# Reading a nanobody interface, one mutation at a time

The binder in this handout covers a patch where two helices and a short loop of the target come together. Greasy side chains form the middle of the patch, and charged ones, both acidic and basic, surround it. A good partner therefore has to offer nonpolar bulk in some places and well-placed charge or polarity in others.

The target is a DUF86 domain-containing protein from a Gammaproteobacteria bacterium. The binder is a nanobody, a single antibody domain that makes its contacts through three loops, CDR1, CDR2 and CDR3. Residues are numbered sequentially along each chain. Every structure and every verdict on binding here is computed; nothing has been measured.

Target sequence: MLDMLNASREAIKFVNGLTYEEFCENRMSQFAVWKSLEIVGEAASRVNIQTKETNAHIPWADIVGMRKHLVHEYFRINLLRVWETVKRDIPILVSQLETLVPPDDE

Starting binder: QVQLQESGGGLVQAGGSLRLSCTTSGLTLSTYTLSWFRQAPGEEREFVGAIRWNSDSPDYADSVKGRFTISRDNAKNTFYLQMNSLKTEDTAVYYCAAVGAFLRSMRDDPDYWGQGTQVTVSS

This is the structural model for those sequences.
């Protein structure tokens, strides 16, 4: 779960300070976000079933499936959906994961 | 197996209030973006508002901001549309809907729809 949290936080950083229009013109930010979301999905697939069942308020199936969609839609990138995922879903996920992973004391 | 069912529609005078309910089954309600749409006769279906998975901050169409409120009760598998200060132009069939999270937009075609409930606002 720490890998999910770290990758989620990185996705937020890569769009920080951008408008959607700036994101659409910034190929490096797009690829960085894309990879971060793949890592989130991959890390979610490695979370054990009991942890997922205990935290059923997190949409585990959608998060795990996100990696497939990113690979499949590479040449048909829906930048708005990627943008909205990072701006709207990922902050909620970070908040939820922070309750499950002890915060850094630093 | 997933079902969404609206209730609470009816006739109301302009300036009045009405509360719609959407009762769900076969969903873990907290993991979906939950939305309301409406369709007036002869018009396209219009987004009204939505509340994202595990969120307390709904988003609204400009035409209803300040008048409508979306909320959810995950324990009852139900979410709501509270409509205040109703206008005749709010007359429509209202639909509840649900869409998965992640790589989805609130305004995308939902995965699941209710059957609709008529709201009629008379002057």
């Amino acid at each position: 779960m720490l890998d999910m949290l770290n990758a989620s936080r990185e996705a937020i950083k890569f769009v920080n300070g951008l408008t959607y229009e700036e994101f659409c013109e910034n190929r490096m930010s797009q690829f960085a976000v894309w990879k971060s979301l793949e890592i989130v999905g991959e890390a979610a697939s490695r979370v054990n079933i009991q942890t997922k069942e205990t935290n059923a308020h997190i949409p585990w199936a959608d998060i795990v499936g996100m990696r497939k969609h990113l690979v499949h839609e590479y040449f048909r990138i829906n930048l708005l959906r990627v943008w909205e995922t990072v701006k709207r879903d990922i902050p909620i996920l970070v908040s939820q994961l922070e309750t499950l992973v002890p915060p850094d004391d630093e | 197996q997933v079902q969404l069912q609206e209730s609470g529609g009816g006739l109301v005078q302009a300036g009045g209030s009405l509360r719609l309910s959407c009762t769900t089954s076969g969903l873990t309600l907290s993991t979906y973006t939950l939305s309301w749409f409406r369709q007036a006769p002869g018009e396209e279906r219009e987004f009204v508002g939505a509340i994202r998975w595990n969120s307390d901050s709904p988003d609204y169409a400009d035409s209803v901001k300040g008048r409508f409120t979306i909320s959810r009760d995950n324990a009852k598998n139900t979410f709501y549309l509270q409509m205040n200060s109703l206008k005749t132009e709010d007359t429509a069939v209202y639909y509840c809907a649900a869409v998965g999270a992640f790589l989805r937009s609130m305004r995308d075609d939902p995965d699941y729809w209710g059957q609709g409930t008529q709201v009629t606002v008379s002057s």

In the starting model, Phe102 and Leu103 of CDR3 cover the target's nonpolar centre, including Met66. Trp53 of CDR2 rests on Pro59, Ile92 and Leu93, and Thr31 of CDR1 reaches His57 and Pro59. This design is the first incumbent, and each variant is compared with the incumbent of the moment.

## 1. G100K

Is complex formation with the target favoured or disfavoured by G100K, a mutation in CDR3?

Disfavoured, and by a large margin in the prediction, so the incumbent stays. Gly100 makes only slight contact with the target's Asp62. With Lys100, the model no longer places the interface confidently. Opposite charges should attract here, so the contacts do not explain the loss.

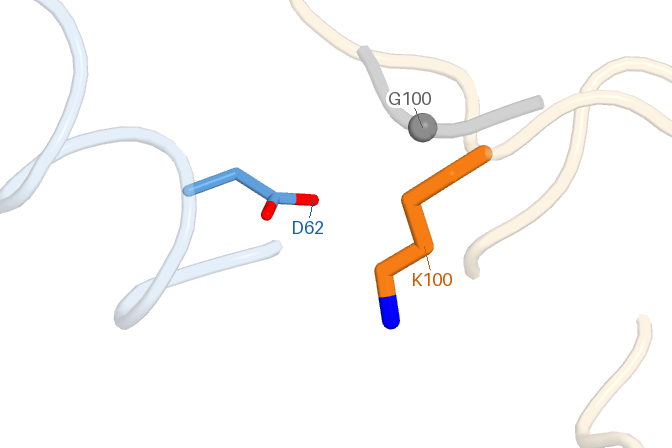
G100K in close-up, with the old side chain in gray, the new one in orange and the target's Asp62 in blue. These views use one predicted model apiece and draw its polar contacts as dashes; the discussion ignores those that don't recur across predictions.

## 2. S30T/L103V

Does the S30T/L103V variant, changed in CDR1 and CDR3, show enhanced affinity over the incumbent?

No, its predicted affinity is greatly diminished, and the incumbent is kept. Ser30 only grazes target His57, but Leu103 packs on Met66, Leu70 and Val82, while its backbone hydrogen-bonds to Thr85. Neither replacement has a reliable modelled position. Valine is smaller than leucine and may fill the nonpolar site less well, though the two mutations are not separated.

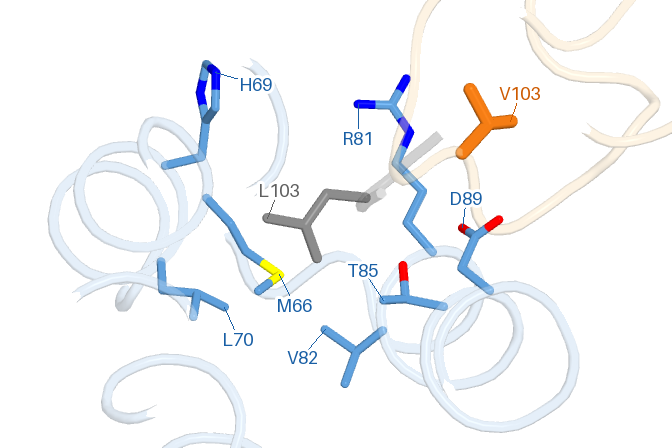
L103V laid onto the earlier design's pose, near target residues Met66, Leu70, Val82 and Thr85.

## 3. D108N

Does D108N, in CDR3, make this nanobody a weaker binder of the target?

Yes, weaker by prediction, and the mutation is dropped. Asp108 forms a salt bridge with the target's Arg81. Asn108 hydrogen-bonds to target Asn78 instead, and the neighbouring Leu103 loses its backbone hydrogen bond to Thr85. The likely cost is charge: asparagine is neutral and cannot replace the salt bridge.

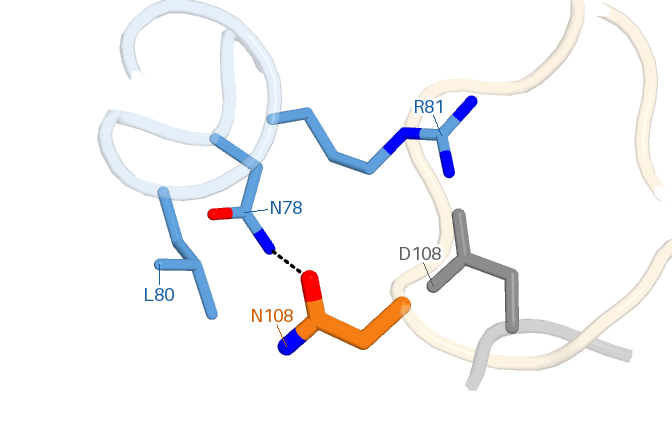
D108N in close-up, with target residues Asn78, Leu80 and Arg81.

## 4. T28S/T31Y

Might the T28S/T31Y variant, with both mutations in CDR1, be expected to bind the target more poorly?

Yes, much poorer binding is expected, and the incumbent remains. Thr28 lies lightly against target Ala56, while Thr31 packs on His57 and Pro59. Once both are changed, the model gives no dependable placement for either. Tyrosine is far bulkier than threonine and may not fit, but the pair leaves the blame unassigned.

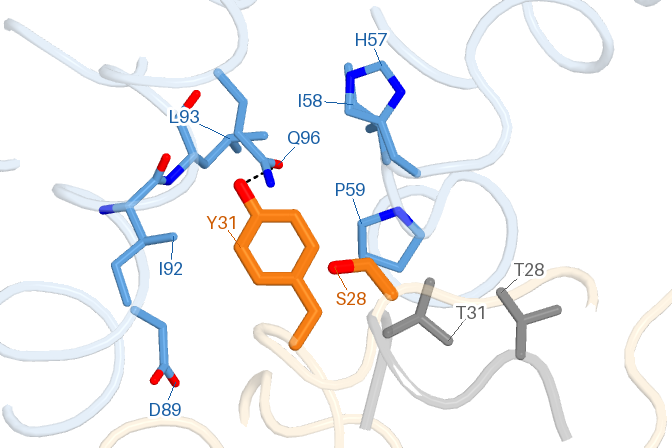
T28S and T31Y in close-up, with target residues including His57, Pro59 and Ile92.

## 5. R52Y/M106L

Does R52Y/M106L, one mutation in CDR2 and one in CDR3, hurt the nanobody's binding?

No, it is predicted to help, and this variant becomes the incumbent. Arg52 has a salt bridge with the target's Asp89 but also sits close to Arg88, which carries the same charge. Tyr52 gives up the salt bridge, hydrogen-bonds to Arg88 and packs on Arg88 and Ile92. Residue 106 touches the target only lightly before and after. Relief from the like charges is a plausible reason, though the credit belongs to the pair.

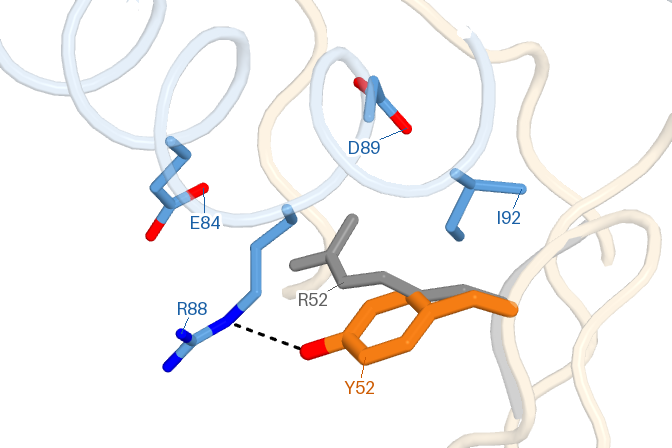
R52Y in close-up, with target residues Glu84, Arg88, Asp89 and Ile92.

## 6. A101P

Does the A101P variant, altered in CDR3, outperform the incumbent at binding?

No, it is predicted to underperform, and alanine stays. The backbone of Ala101 hydrogen-bonds to target Asp62. Pro101 loses that bond but packs on Pro59, Asp62 and Asp89, while Asn54 of the binder no longer packs on His57. Proline's ring stiffens the backbone, which may disturb the loop more than the added contact repays.

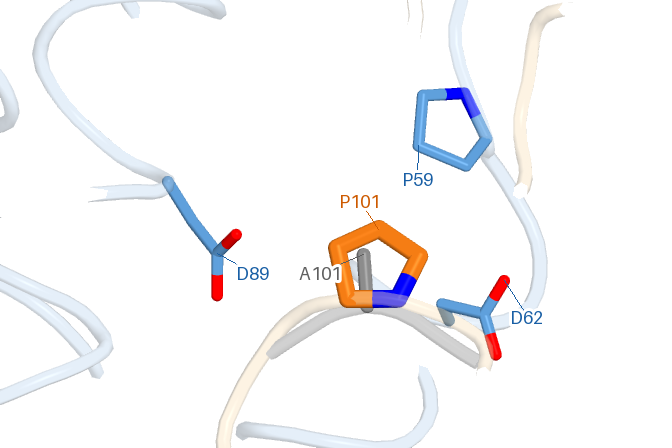
A101P in close-up, with target residues Pro59, Asp62 and Asp89.

## 7. R104H/D109W

Is complex formation favoured or disfavoured by R104H/D109W, two mutations in CDR3?

Disfavoured, according to the prediction, and neither is kept. Residue 104 makes the same slight contacts with target Arg81, Glu84 and Thr85 as arginine or as histidine. Asp109, however, holds a salt bridge with Arg81 in this incumbent, and Trp109 has no steady contact. Losing the negative charge is a likely cost, although the mutations are tested only together.

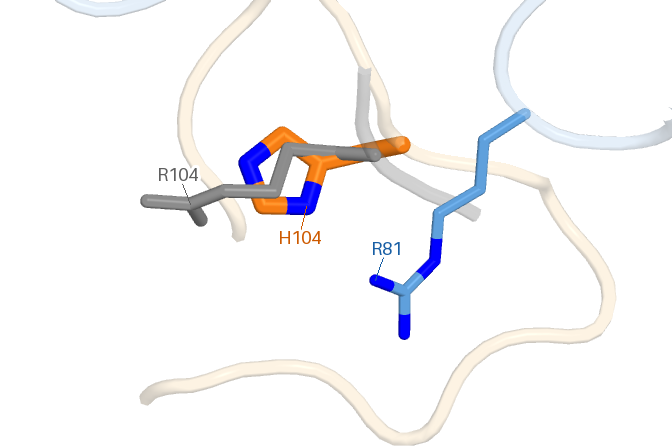
R104H in close-up, with the target's Arg81.

## 8. F102D

Does the F102D variant, changed in the middle of CDR3, show enhanced affinity over the incumbent?

No, predicted affinity is severely diminished, so Phe102 stays. That phenylalanine packs on target Pro59, Ile63, Met66, Thr85, Asp89 and Leu93, and its backbone hydrogen-bonds to Asp89. Asp102 has no trustworthy modelled pose. A small, negatively charged side chain is poorly suited to a largely nonpolar site, and Asp89 nearby has the same charge.

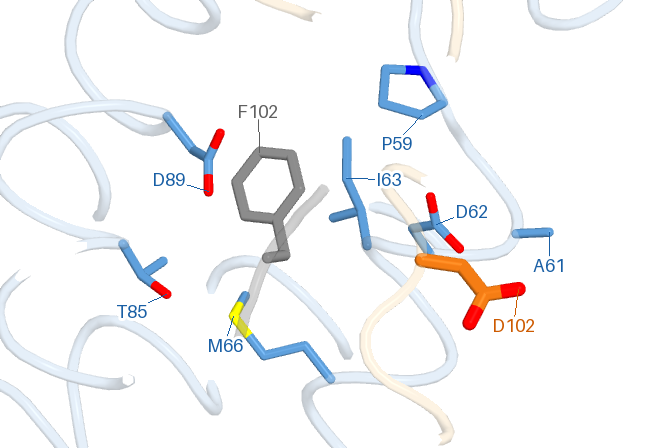
F102D laid onto the earlier design's pose, near target residues including Pro59, Ile63, Met66 and Asp89.

## 9. L103F/L106H

Does L103F/L106H, again in CDR3, make this nanobody a weaker binder?

Yes, weaker in the prediction, and the incumbent holds. Leu103 packs on target Met66, Leu70, Ile77 and Val82. Phe103 keeps the backbone hydrogen bond to Thr85 and reaches His69 and Arg81, but gives up Ile77. His106 packs on Arg88, where Leu106 had only brushed Glu84. Elsewhere, the binder's Asp59 loses its salt bridge with Arg88, which may outweigh the new contacts.

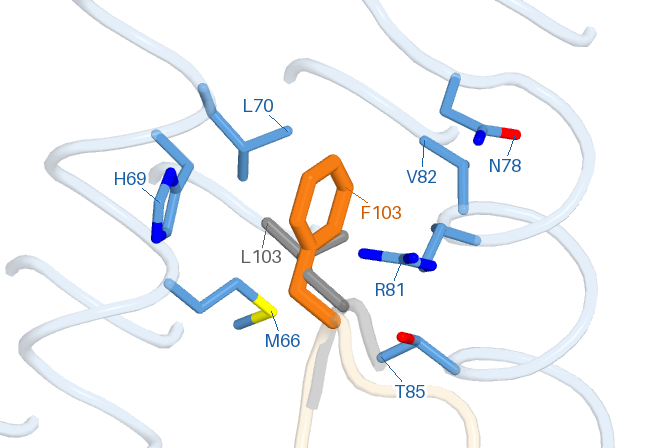
L103F in close-up, with target residues including Met66, Leu70, Arg81 and Val82.

## 10. F102W/L103Q

Might the F102W/L103Q variant, with two neighbouring CDR3 mutations, be expected to bind more poorly?

Yes, far poorer binding is expected, and both original residues remain. Together, Phe102 and Leu103 cover most of the nonpolar centre of the site. Neither Trp102 nor Gln103 is placed with confidence. Tryptophan is larger than phenylalanine, and glutamine brings polarity where leucine has nonpolar neighbours; either could be at fault.

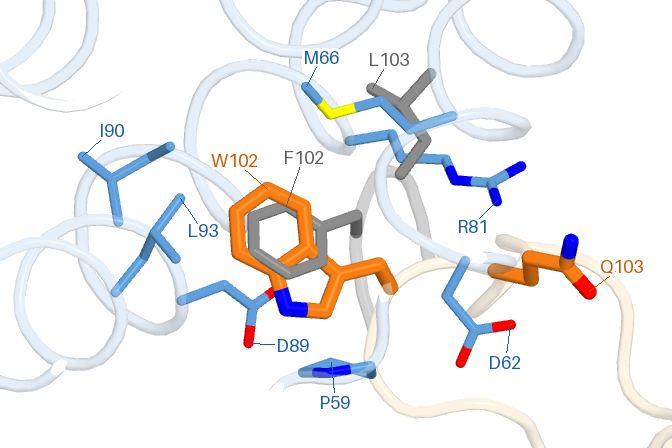
F102W and L103Q in close-up, with target residues including Pro59, Met66, Asp89 and Leu93.

## 11. W53Y/L106Y

Does W53Y/L106Y, which spans CDR2 and CDR3, hurt binding?

Yes, it is predicted to hurt, and the incumbent stays. Trp53 packs on target Pro59, Ile92 and Leu93 and hydrogen-bonds to Asp89. Tyr53 keeps the hydrogen bond but packs only on Ile92. Tyr106 gains a hydrogen bond to Arg88, and the binder's Arg104 gains a salt bridge with Asp62, yet Asn54 loses its hydrogen bond to Gln96 and Asp59 its salt bridge with Arg88. Tyrosine's smaller ring system probably covers less of the nonpolar surface, but the mutations share the result.

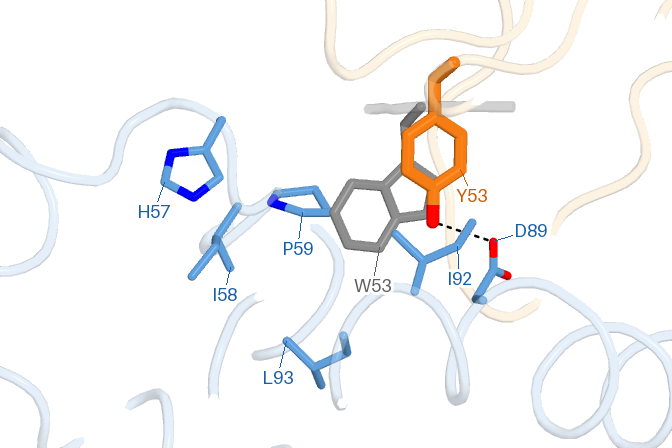
W53Y in close-up, with target residues including Pro59, Asp89, Ile92 and Leu93.

## 12. F102Y

Does the F102Y variant, a single mutation in CDR3, outperform the incumbent?

No, it underperforms badly in the prediction, and phenylalanine is retained. Phe102 has the same broad nonpolar contacts as before. Tyr102 keeps an aromatic ring of similar shape, yet the model cannot settle on a pose. The added hydroxyl is the only difference, so its polarity or its small extra bulk is the probable problem.

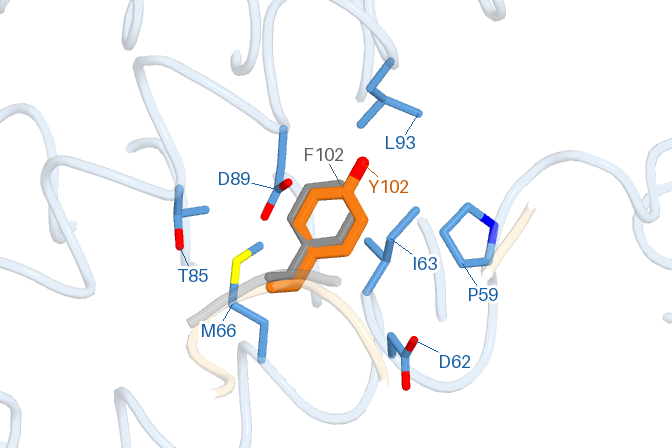
F102Y in close-up, with target residues including Pro59, Ile63, Met66 and Leu93.

## 13. Y52H/F102Y

Is complex formation favoured or disfavoured by Y52H/F102Y, in CDR2 and CDR3?

Strongly disfavoured, by prediction, and the incumbent is unchanged. Tyr52 hydrogen-bonds to target Arg88 and packs on Arg88 and Ile92, while Phe102 fills the nonpolar centre. Neither new side chain has a confident position. F102Y already fares this badly alone, so the result says little about histidine at 52.

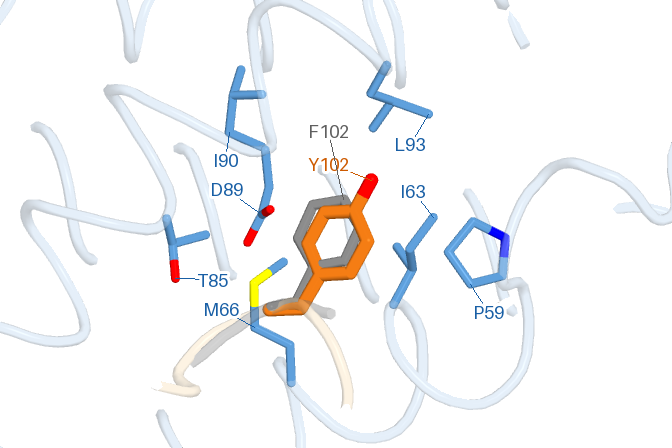
F102Y, from the Y52H/F102Y variant, with target residues including Pro59, Ile63, Met66 and Leu93.

## 14. R104D

Does the R104D variant, in CDR3, show enhanced affinity over the incumbent?

No, its predicted affinity is much diminished, and arginine remains. Arg104 makes only slight contact with target Arg81, Glu84 and Thr85, and Asp104 cannot be placed reliably. Reversing the charge beside Glu84 may cause repulsion, although Arg81 should pull the other way. Such light contacts do not fully explain so large a loss.

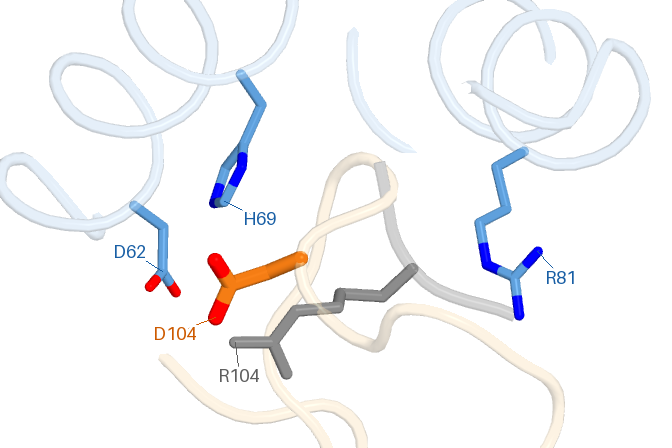
R104D laid onto the earlier design's pose, near target residues Asp62, His69 and Arg81.

## 15. S55E/R104S

Does S55E/R104S, in CDR2 and CDR3, make this nanobody a weaker binder?

Yes, much weaker by prediction, and neither mutation is carried forward. Ser55 lightly touches target Ile92; Glu55 has no steady contact. Ser104 brushes Asp62 in place of arginine's slight contacts. Leu103 now packs on Arg81 and Leu106 on His69, but Phe102 loses Thr85. A charged glutamate is a poor match for nonpolar Ile92, which may account for part of the loss.

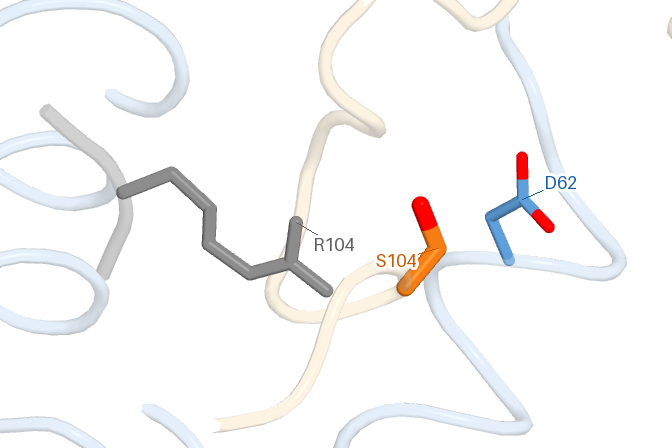
R104S with the old binder laid onto the new pose, near the target's Asp62.

## 16. N54D/S105R

Might the N54D/S105R variant, in CDR2 and CDR3, be expected to bind more poorly?

Yes, much more poorly, and the incumbent survives. Asp54 keeps both of asparagine's contacts, packing on target His57 and hydrogen-bonding to Gln96. Ser105 lightly touches Arg81 and Glu84, whereas Arg105 finds no steady partner. Asp59 also loses its salt bridge with Arg88. Repulsion between Arg105 and Arg81 is possible, but the contacts leave the size of the drop largely unexplained.

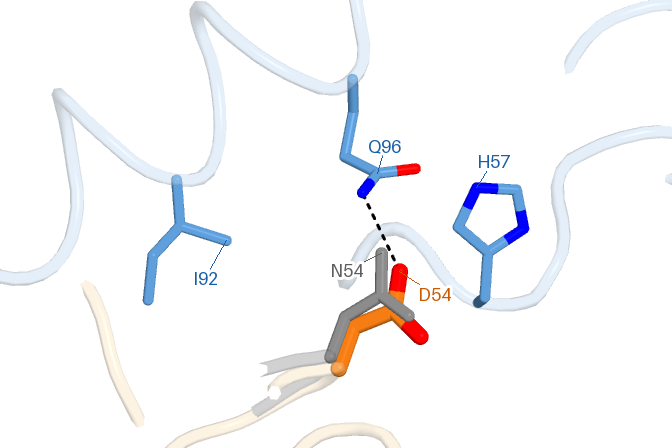
N54D in close-up, with target residues His57, Ile92 and Gln96.

## 17. F102Q/R104Y

Does F102Q/R104Y, a CDR3 pair, hurt binding?

Yes, it is predicted to hurt badly, and both residues revert. Phe102 again gives up its nonpolar contacts, this time to glutamine, while tyrosine replaces the lightly touching Arg104. The model is unsure where either belongs. Glutamine is polar and has no aromatic ring, so it is a poor substitute for phenylalanine; what Tyr104 contributes is unclear.

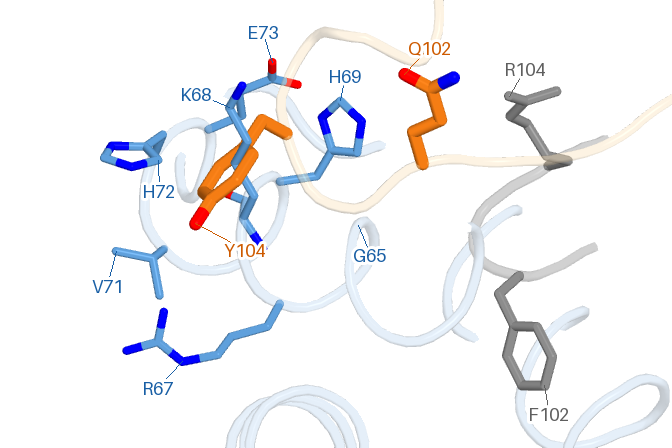
F102Q and R104Y laid onto the earlier design's pose, near target residues including Arg67, His69 and His72.

## 18. G100R/S105T

Does the G100R/S105T variant, with both mutations in CDR3, outperform the incumbent?

Yes, it is predicted to outperform, and it takes over as the incumbent. Gly100 barely meets target Asp62, but Arg100 packs on it and forms a salt bridge. Thr105 packs on Leu80, Arg81 and Glu84, where serine had made only slight contact. Leu106 gains packing on Arg88, while Ala101 loses its backbone hydrogen bond to Asp62. Opposite charges at 100 and a little more bulk at 105 plausibly help, but lysine's failure at 100 in the starting design shows that charge alone is no guarantee.

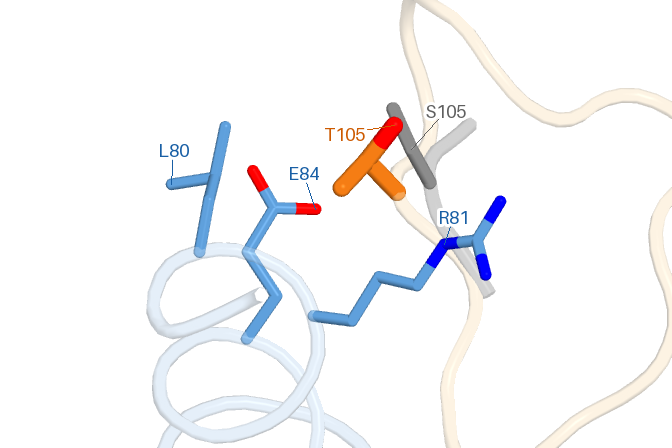
S105T in close-up, with target residues Leu80, Arg81 and Glu84.

## 19. T31L

Might the T31L variant, changed in CDR1, be expected to bind the target more poorly?

No; it should bind better, and it becomes the incumbent. Both Thr31 and Leu31 pack on target His57 and Pro59, so the list of contacts does not change. Leucine is larger than threonine and wholly nonpolar, which may suit the surface of Pro59 better.

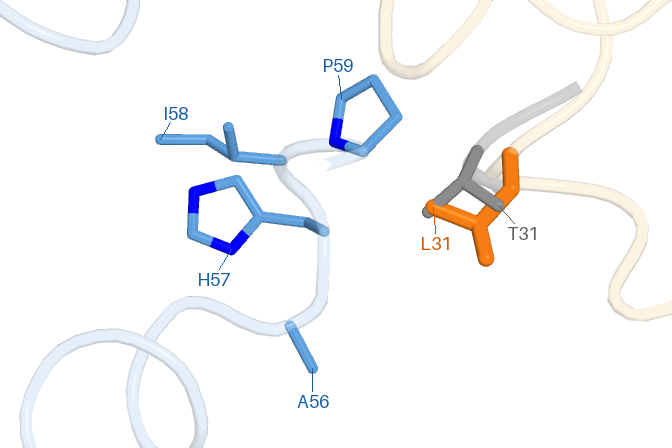
T31L in close-up, with target residues Ala56, His57, Ile58 and Pro59.

## The design that results

The T31L variant is the overall best. It carries T31L, R52Y, G100R, S105T and M106L, and is predicted to bind far better than the starting design, with a confidently modelled interface.

Final binder: QVQLQESGGGLVQAGGSLRLSCTTSGLTLSLYTLSWFRQAPGEEREFVGAIYWNSDSPDYADSVKGRFTISRDNAKNTFYLQMNSLKTEDTAVYYCAAVRAFLRTLRDDPDYWGQGTQVTVSS

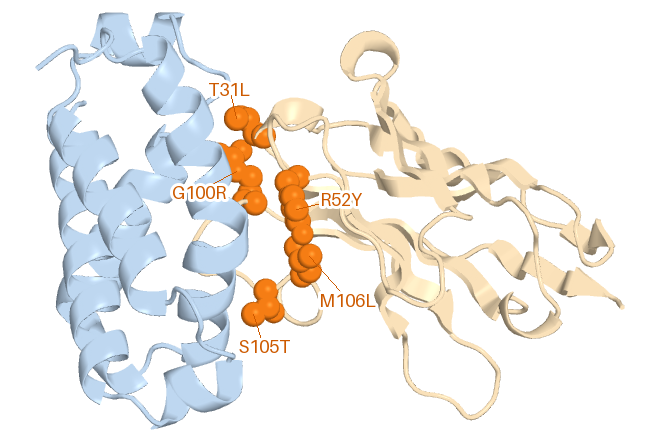
The whole final complex, with the target in pale blue, the binder in pale orange and the side chains that differ from the start as orange spheres.

## What this target wants from a binder

The predictions favor keeping phenylalanine at 102, in the nonpolar site around Ile63, Met66 and Leu93. Tyrosine fails there on its own, as does aspartate; tryptophan and glutamine fail in pairs. Next to it, leucine at 103 is the safest choice, since valine, phenylalanine and glutamine all lose ground, though always with a second mutation present.

In CDR2, a broad aromatic at 53 is favored over tyrosine, again with a paired change clouding the test. Tyrosine at 52 appears to suit Arg88 and Ile92 better than arginine does. Asn54 is best left alone, with its contacts to His57 and Gln96, and a small residue at 55 seems safer than a charged one. In CDR1, position 31 favors a mid-sized nonpolar side chain against His57 and Pro59, and tyrosine there is a risk.

Charge matters at the rim. Arginine at 100 can pair with Asp62, but lysine does not stand in for it in the one background tested. An acidic residue at 108 or 109 should be kept to meet Arg81. Threonine at 105 looks better than serine, and arginine there is doubtful. Arg104 deserves caution: every replacement tried accompanies a predicted loss, although only aspartate is tested alone and the contacts are too slight to say why.

Above all, avoid polar or charged groups in the nonpolar centre, like charges facing Arg88, and proline at 101. A longer list of contacts is not by itself a better interface.